# Engineering a nanobody against a bacterial nucleotidyltransferase domain

The starting design is a 122-residue nanobody that rests its CDR3 loop and part of its framework against a bacterial polymerase beta nucleotidyltransferase domain-containing protein. All structures and binding effects described here are computed predictions, and none has been measured.

Target sequence: MDKAYVVNCVRSFAEKARHTLDVRQVILFGSYAKGTATDESDIDVVVIVNSPVADWLETSAELYRISGDIDLAMQPHLVDCASDRSGFLEHIKRTGELIYDREVEDSETP

Starting nanobody: QVQLVESGGGSVQPGGSLRLSCVVSGYISGVKGVGWFRQVPGKGLEWVSGIRLEGGKLYYADSVKGRFTISQDNAKNTVYLQMNSLKPEDTAMYYCAALYYNEYYGLARMYWGKGTQVTVSS

Residues are numbered sequentially along each chain, not by an antibody scheme. The nanobody's framework residues Phe37, Trp47 and Trp112 lie against a target helix at Ala61 and Tyr64, while Arg52 and Tyr59 of CDR2 engage target Asp55. CDR3 covers target Trp56 and Leu57, pairs with the backbone of the strand at Leu78, and reaches Ser86 and Phe88.

Each round alters the best design so far, called the template, and is compared with it.

## Round 1: glycine 106 to histidine

Predicted binding is essentially unchanged by this CDR3 substitution. Gly106 makes a backbone hydrogen bond with target Asp80, whereas the histidine bonds to target Arg85. The nanobody also loses backbone-directed bonds from Arg52 and Tyr104, so gains and losses may cancel. The template stays as it is.

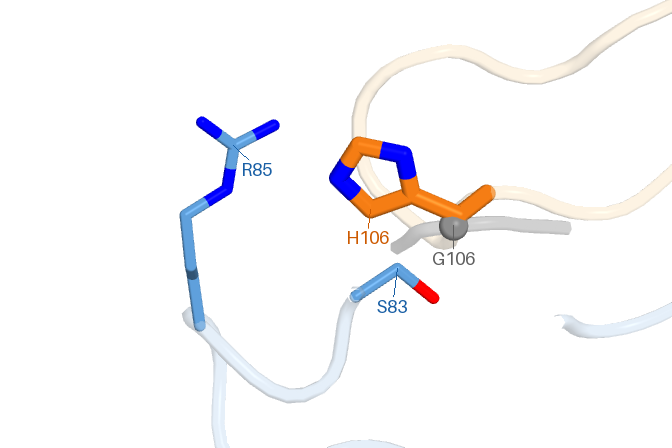
Glycine 106 (gray) to histidine (orange), with target Ser83 and Arg85 (blue). Each close-up shows one of several predicted models, with close polar atoms joined by dashes; the discussion ignores those that don't recur across predictions.

## Round 2: arginine 109 to leucine

With leucine at this CDR3 position, the nanobody is predicted to bind more weakly. Arg109 only grazes target His77, and the variant has no reliable pose, so the contacts do not explain the loss. Arginine stays.

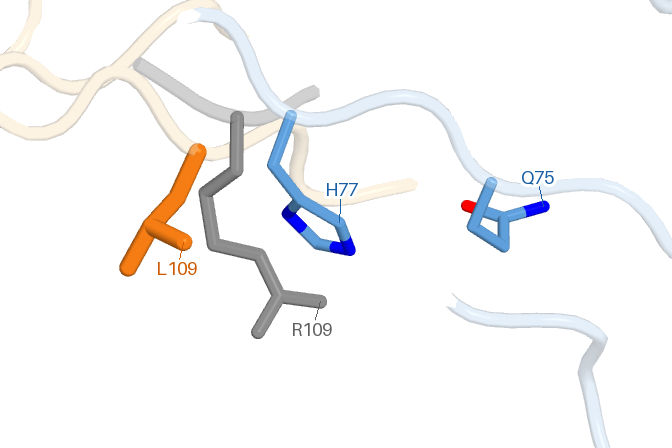
Arginine 109 to leucine, with target Gln75 and His77.

## Round 3: glycine 50 to valine

Valine here in CDR2 is predicted to diminish binding and is dropped. Gly50 lies just within reach of target Leu57, and the variant cannot be placed with confidence. There may be little room for a side chain.

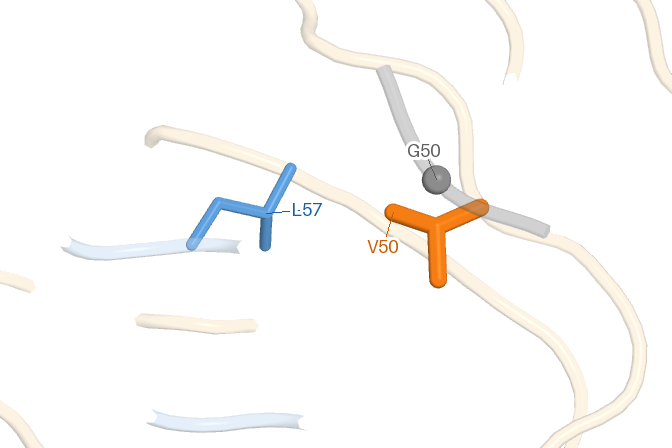
Glycine 50 to valine, with target Leu57.

## Round 4: alanine 108 to methionine

Predicted affinity rises, and this CDR3 variant becomes the template. Like alanine, methionine packs against target Trp56 and Leu78 and keeps the backbone bond with Leu78, but its longer side chain also reaches Asp80. Nanobody Tyr101 gains a hydrogen bond and packing with that aspartate, and Leu107 meets target Val79. The closer CDR3 fit seems to outweigh the loss of CDR2's polar bonds to target Asp55 and of Phe37's contact with target Tyr64.

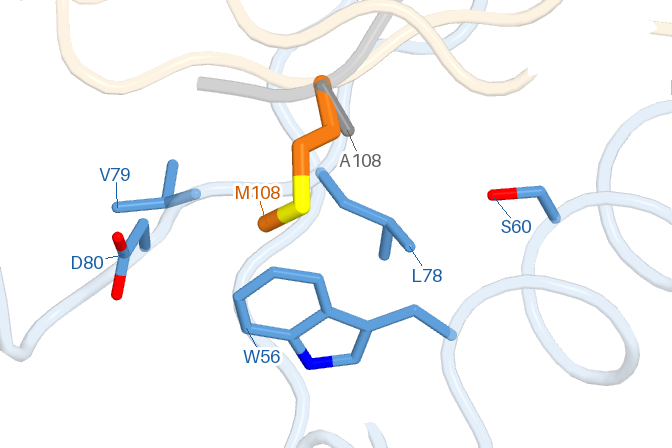
Alanine 108 to methionine, with target Trp56, Ser60, Leu78, Val79 and Asp80.

## Round 5: tyrosine 101 to threonine

This CDR3 variant is predicted to bind much more weakly and is discarded. Tyr101 hydrogen-bonds to target Asp80 and Ser83 and packs against Asp80. Threonine yields no dependable pose; it also has a hydroxyl, but is probably too short to make those contacts.

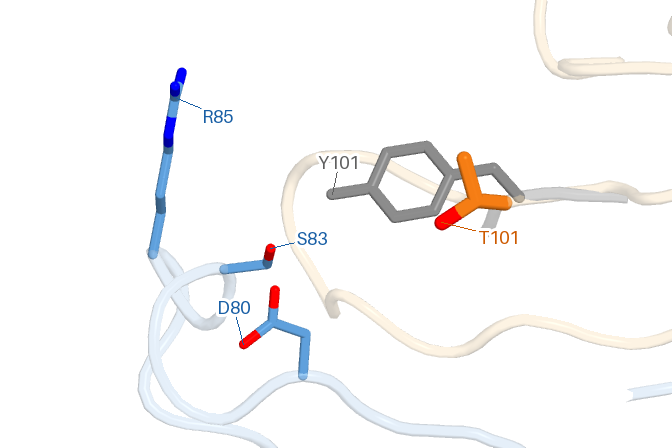
Tyrosine 101 to threonine, with target Asp80, Ser83 and Arg85.

## Round 6: tyrosine 101 to arginine

Arginine is predicted to be harmful, so tyrosine stays. A positive charge might seem a good partner for target Asp80, but no convincing complex emerges. In this template, length and charge apparently cannot replace the tyrosine's fit against target Asp80 and Ser83.

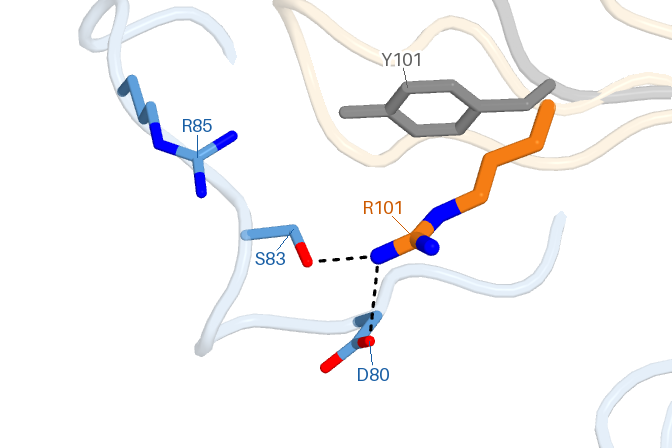
Tyrosine 101 to arginine, with target Asp80, Ser83 and Arg85.

## Round 7: glycine 33 to isoleucine

Predicted affinity falls with this CDR1 substitution, which is not kept. Gly33 only brushes target Leu57, and the variant's placement is uncertain. A branched side chain may crowd the site or strain the loop.

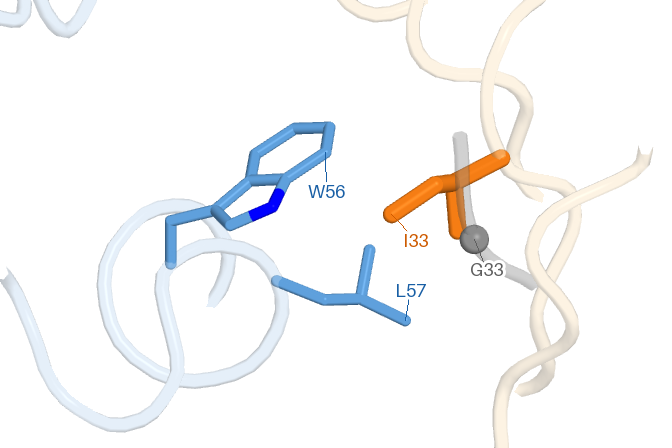
Glycine 33 to isoleucine, with target Trp56 and Leu57.

## Round 8: glycine 50 to aspartate

The nanobody is predicted to bind more weakly with aspartate, and glycine remains. Asp50 packs against target Leu57, which glycine hardly reaches, and nanobody Arg52 regains its salt bridge with target Asp55. Burying a charge beside a leucine may cost more than these contacts return. Since valine also does worse, space may be limiting too.

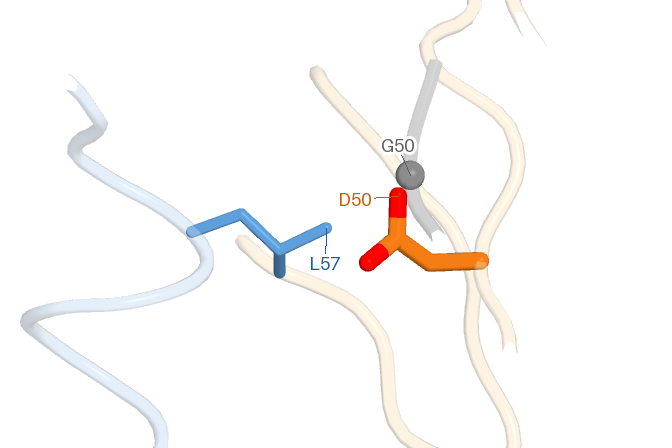
Glycine 50 to aspartate, with target Leu57.

## Round 9: tyrosine 104 to proline and methionine 110 to tyrosine

Together, these CDR3 substitutions are predicted to boost binding greatly, and both enter the template. Pro104 keeps a backbone bond to target Ser86 but gives up the tyrosine's packing there. Tyr110 retains methionine's contacts with target Ser60 and Tyr64, adds packing on Leu57 and Ala61, and hydrogen-bonds to the backbone of Leu57.

Elsewhere, nanobody Trp47, Lys57 and Arg109 gain contacts with target Glu58, Asp55 and Gln75, respectively, while Tyr101 lets go of target Asp80. A ring lying along the helix is a plausible source of the gain, but proline may also stiffen the loop, and this round cannot separate the two.

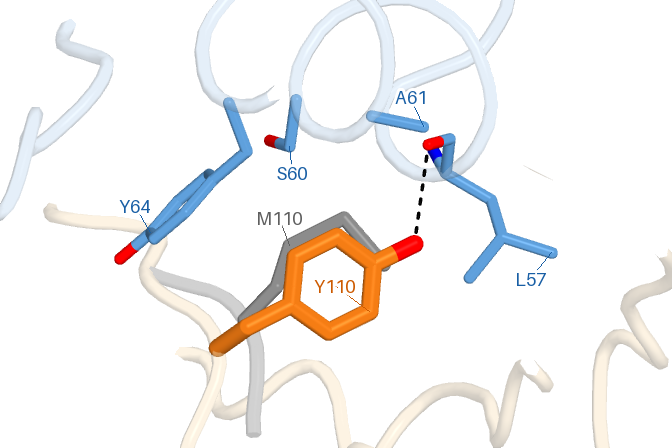
Methionine 110 to tyrosine, with target Leu57, Ser60, Ala61 and Tyr64.

## Round 10: methionine 108 to alanine

Restoring alanine makes predicted affinity fall sharply, so methionine stays. Met108 packs against target Trp56 and pairs with the backbone of Leu78, whereas the variant has no trustworthy pose. Alanine could make the same backbone bond, which suggests that this version of the loop relies on the larger side chain.

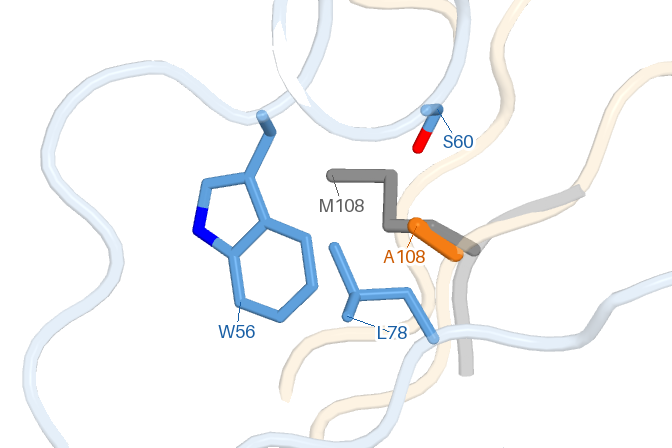
Methionine 108 to alanine, with target Trp56, Ser60 and Leu78.

## Round 11: arginine 52 to tyrosine and leucine 107 to methionine

The pair is predicted to be harmless but no help, and the template is unchanged. In CDR2, Tyr52 trades the salt bridge with target Asp55 for a hydrogen bond, packs on Asp55 and Leu57, and bonds to the backbone of Trp56 and Leu57. In CDR3, Met107 covers target His77, Val79 and Phe88 just as leucine does. Both may be even exchanges, or their effects may offset each other.

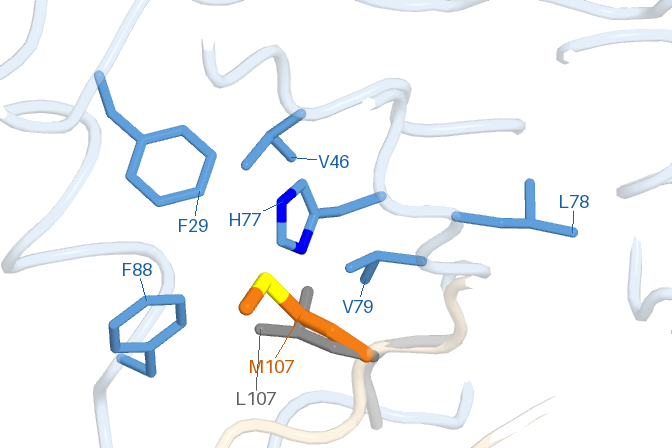
Leucine 107 to methionine, with target Phe29, Val46, His77, Leu78, Val79 and Phe88.

## Round 12: tyrosine 105 to proline

Proline at this CDR3 position is predicted to be very harmful and is rejected. Tyr105 packs against target Phe88, which proline scarcely reaches. The likely cost is the lost aromatic contact, perhaps compounded by the stiffness of consecutive prolines.

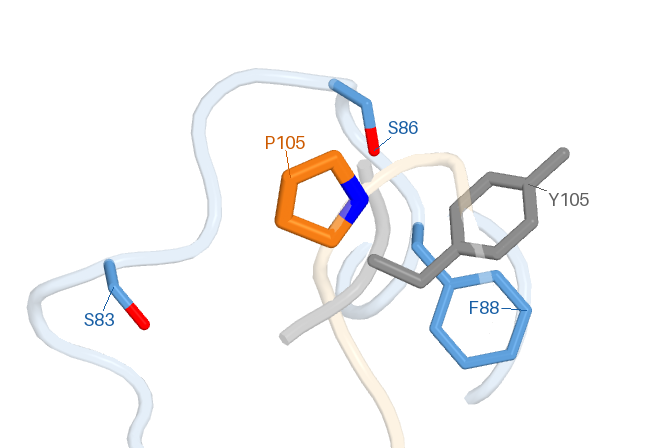
Tyrosine 105 to proline, with target Ser83, Ser86 and Phe88.

## Round 13: glycine 106 to histidine, leucine 107 to isoleucine and methionine 108 to alanine

This CDR3 variant is predicted to bind more tightly and becomes the template. Where glycine made only glancing contact, His106 packs against target Ala82 and Ser83 and forms a backbone bond with Asp80. Ile107 keeps leucine's contacts, and Ala108 keeps methionine's. Nanobody Gln39 and Tyr101 gain packing on target Leu72 and Trp56, respectively, and Tyr105 gains a backbone bond to target Ser83, while Arg109 leaves target Gln75.

No single substitution can take the credit. Alanine alone is predicted to be very harmful in this same template, so its new neighbors appear to compensate.

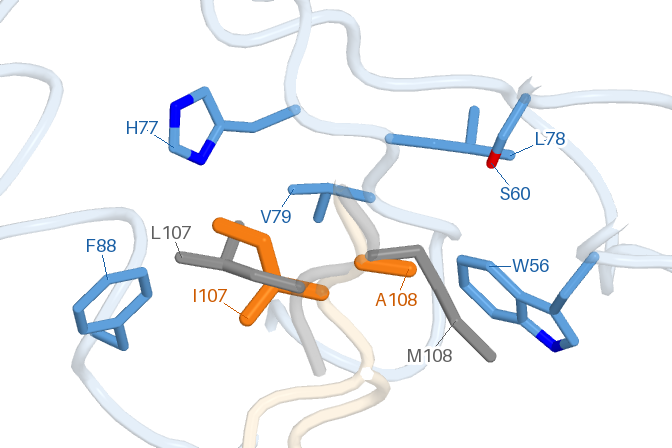
Leucine 107 to isoleucine and methionine 108 to alanine, with target Trp56, Ser60, His77, Leu78, Val79 and Phe88.

## Round 14: tyrosine 101 to lysine

Lysine is predicted to be helpful and is carried forward. Both side chains pack against target Trp56, so the contacts do not explain the gain. Tyr101 no longer bonds to target Asp80 as it did when threonine and arginine were tried, which may make it easier to replace.

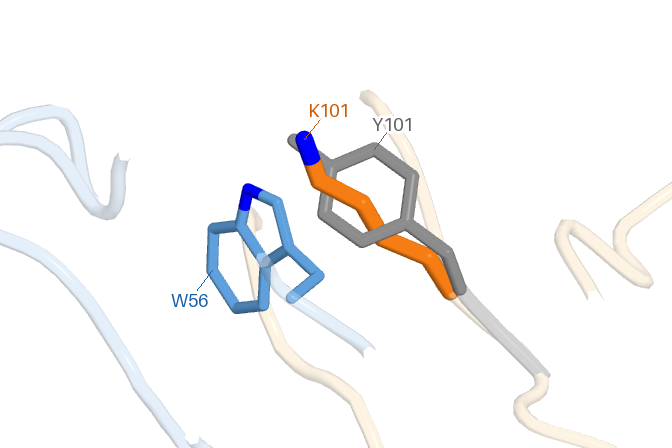
Tyrosine 101 to lysine, with target Trp56.

## Round 15: tyrosine 110 to histidine

Predicted affinity falls steeply, and tyrosine is retained. Tyr110 lies against target Ser60, Ala61 and Tyr64 and bonds to the backbone of Leu57. Histidine gives no reliable pose; its smaller, more polar ring probably cannot span that surface.

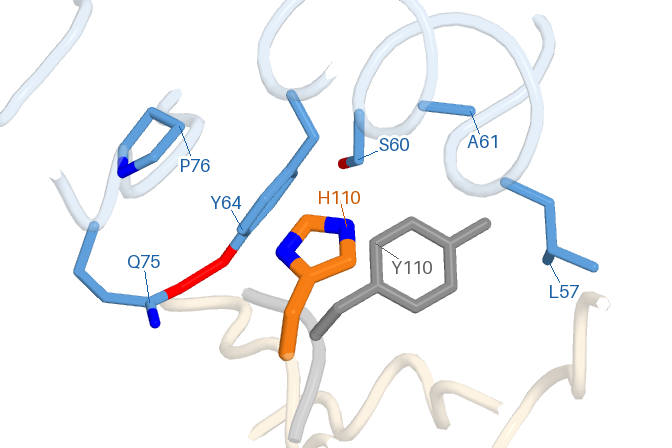
Tyrosine 110 to histidine, overlaid on the template's pose, with target Leu57, Ser60, Ala61, Tyr64, Gln75 and Pro76.

## Round 16: tyrosine 110 to leucine

Leucine is predicted to diminish binding, though less than histidine, and is not adopted. It keeps the contacts with target Ser60 and Tyr64 but loses Ala61 and the bond to Leu57, and nanobody Gln39 slips off target Leu72. Hydrophobic bulk seems to do only part of tyrosine's job.

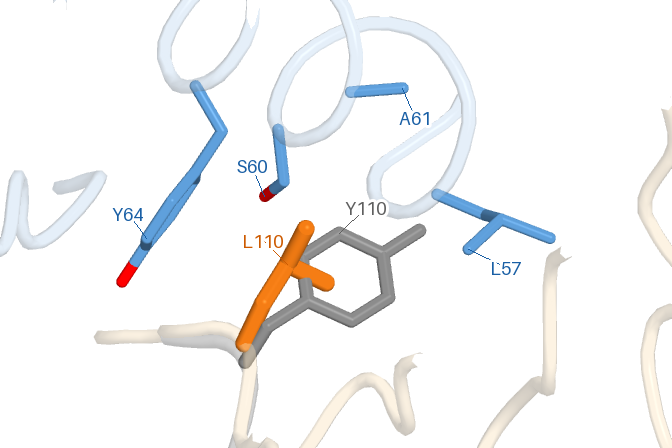
Tyrosine 110 to leucine, with target Leu57, Ser60, Ala61 and Tyr64.

## Round 17: leucine 99 to tryptophan and isoleucine 107 to valine

With both CDR3 substitutions, the nanobody is predicted to bind far more weakly, and neither is kept. Leu99 packs against target Trp56 and Leu57, and Ile107 against target His77, Val79 and Phe88. The variant cannot be positioned confidently. Tryptophan may overfill its site, valine may underfill its own, or both.

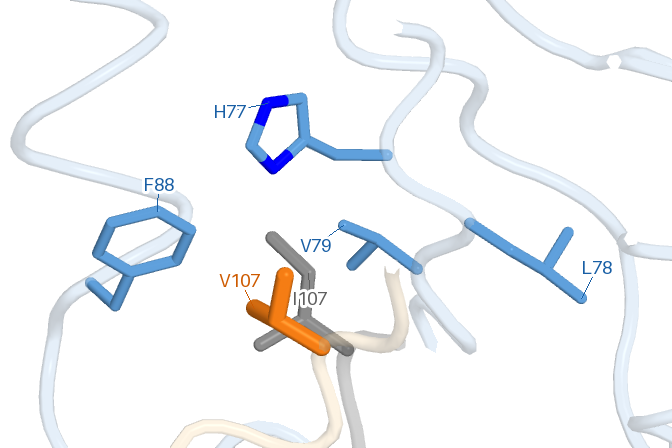
Isoleucine 107 to valine, with target His77, Leu78, Val79 and Phe88.

## Round 18: isoleucine 107 to valine and tyrosine 110 to lysine

This pair is predicted to diminish binding severely, leaving the template unchanged. No credible pose emerges. Valine shortens the side chain facing target Val79 and Phe88, while lysine puts a flexible, charged chain where a ring lay along the target helix. Lysine is a reasonable suspect given the other results at position 110, but valine is never tested alone.

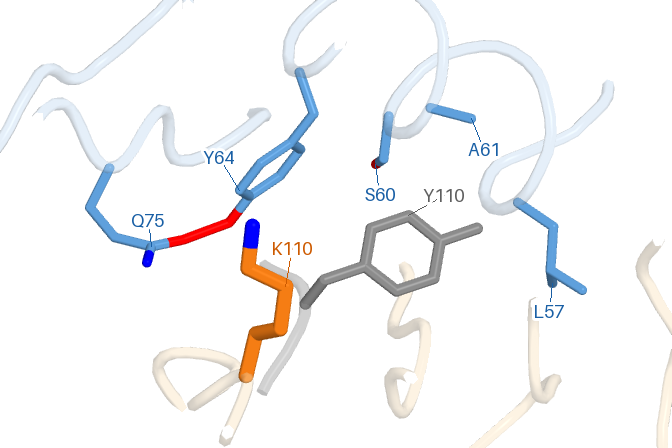
Isoleucine 107 to valine and tyrosine 110 to lysine, shown at position 110 on the template's pose, with target Leu57, Ser60, Ala61, Tyr64 and Gln75.

## The final design

The best design is the template from round 14, which has a confidently modelled interface and is predicted to bind far more tightly than the start. It carries Lys101, Pro104, His106, Ile107 and Tyr110, all in CDR3.

Final nanobody: QVQLVESGGGSVQPGGSLRLSCVVSGYISGVKGVGWFRQVPGKGLEWVSGIRLEGGKLYYADSVKGRFTISQDNAKNTVYLQMNSLKPEDTAMYYCAALYKNEPYHIARYYWGKGTQVTVSS

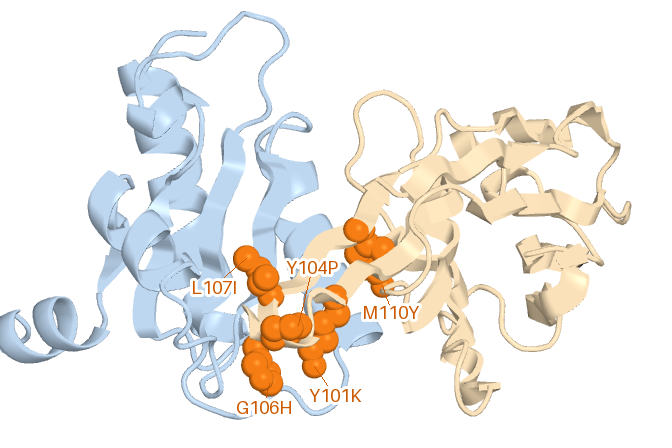
The final complex, with the target pale blue, the nanobody pale orange and side chains that differ from the start as orange spheres.

## What this target wants

The predictions favor a CDR3 that bridges the target's helix and neighboring strand. At nanobody position 110 they favor tyrosine, which covers target Ser60, Ala61 and Tyr64 and bonds to the backbone of Leu57. They also favor an aromatic residue at 105 against target Phe88, and a hydrophobic residue of about leucine's size at 107 against target His77, Val79 and Phe88.

Nanobody position 108 pairs with the backbone of target Leu78 and joins Leu99 and position 101 around target Trp56. The preferred side chains at 101 and 108 depend on the rest of the loop: lysine and alanine suit the version with Pro104, His106 and Ile107. Around this core, the framework covers target Ala61, Tyr64 and Leu72, and CDR2 supplies positive and polar partners for target Asp55.

The predictions argue against enlarging the nanobody's Gly33 or Gly50, putting leucine at 109 or proline at 105, or replacing Tyr110 with a smaller residue. They also disfavor valine at 107 combined with tryptophan at 99 or lysine at 110.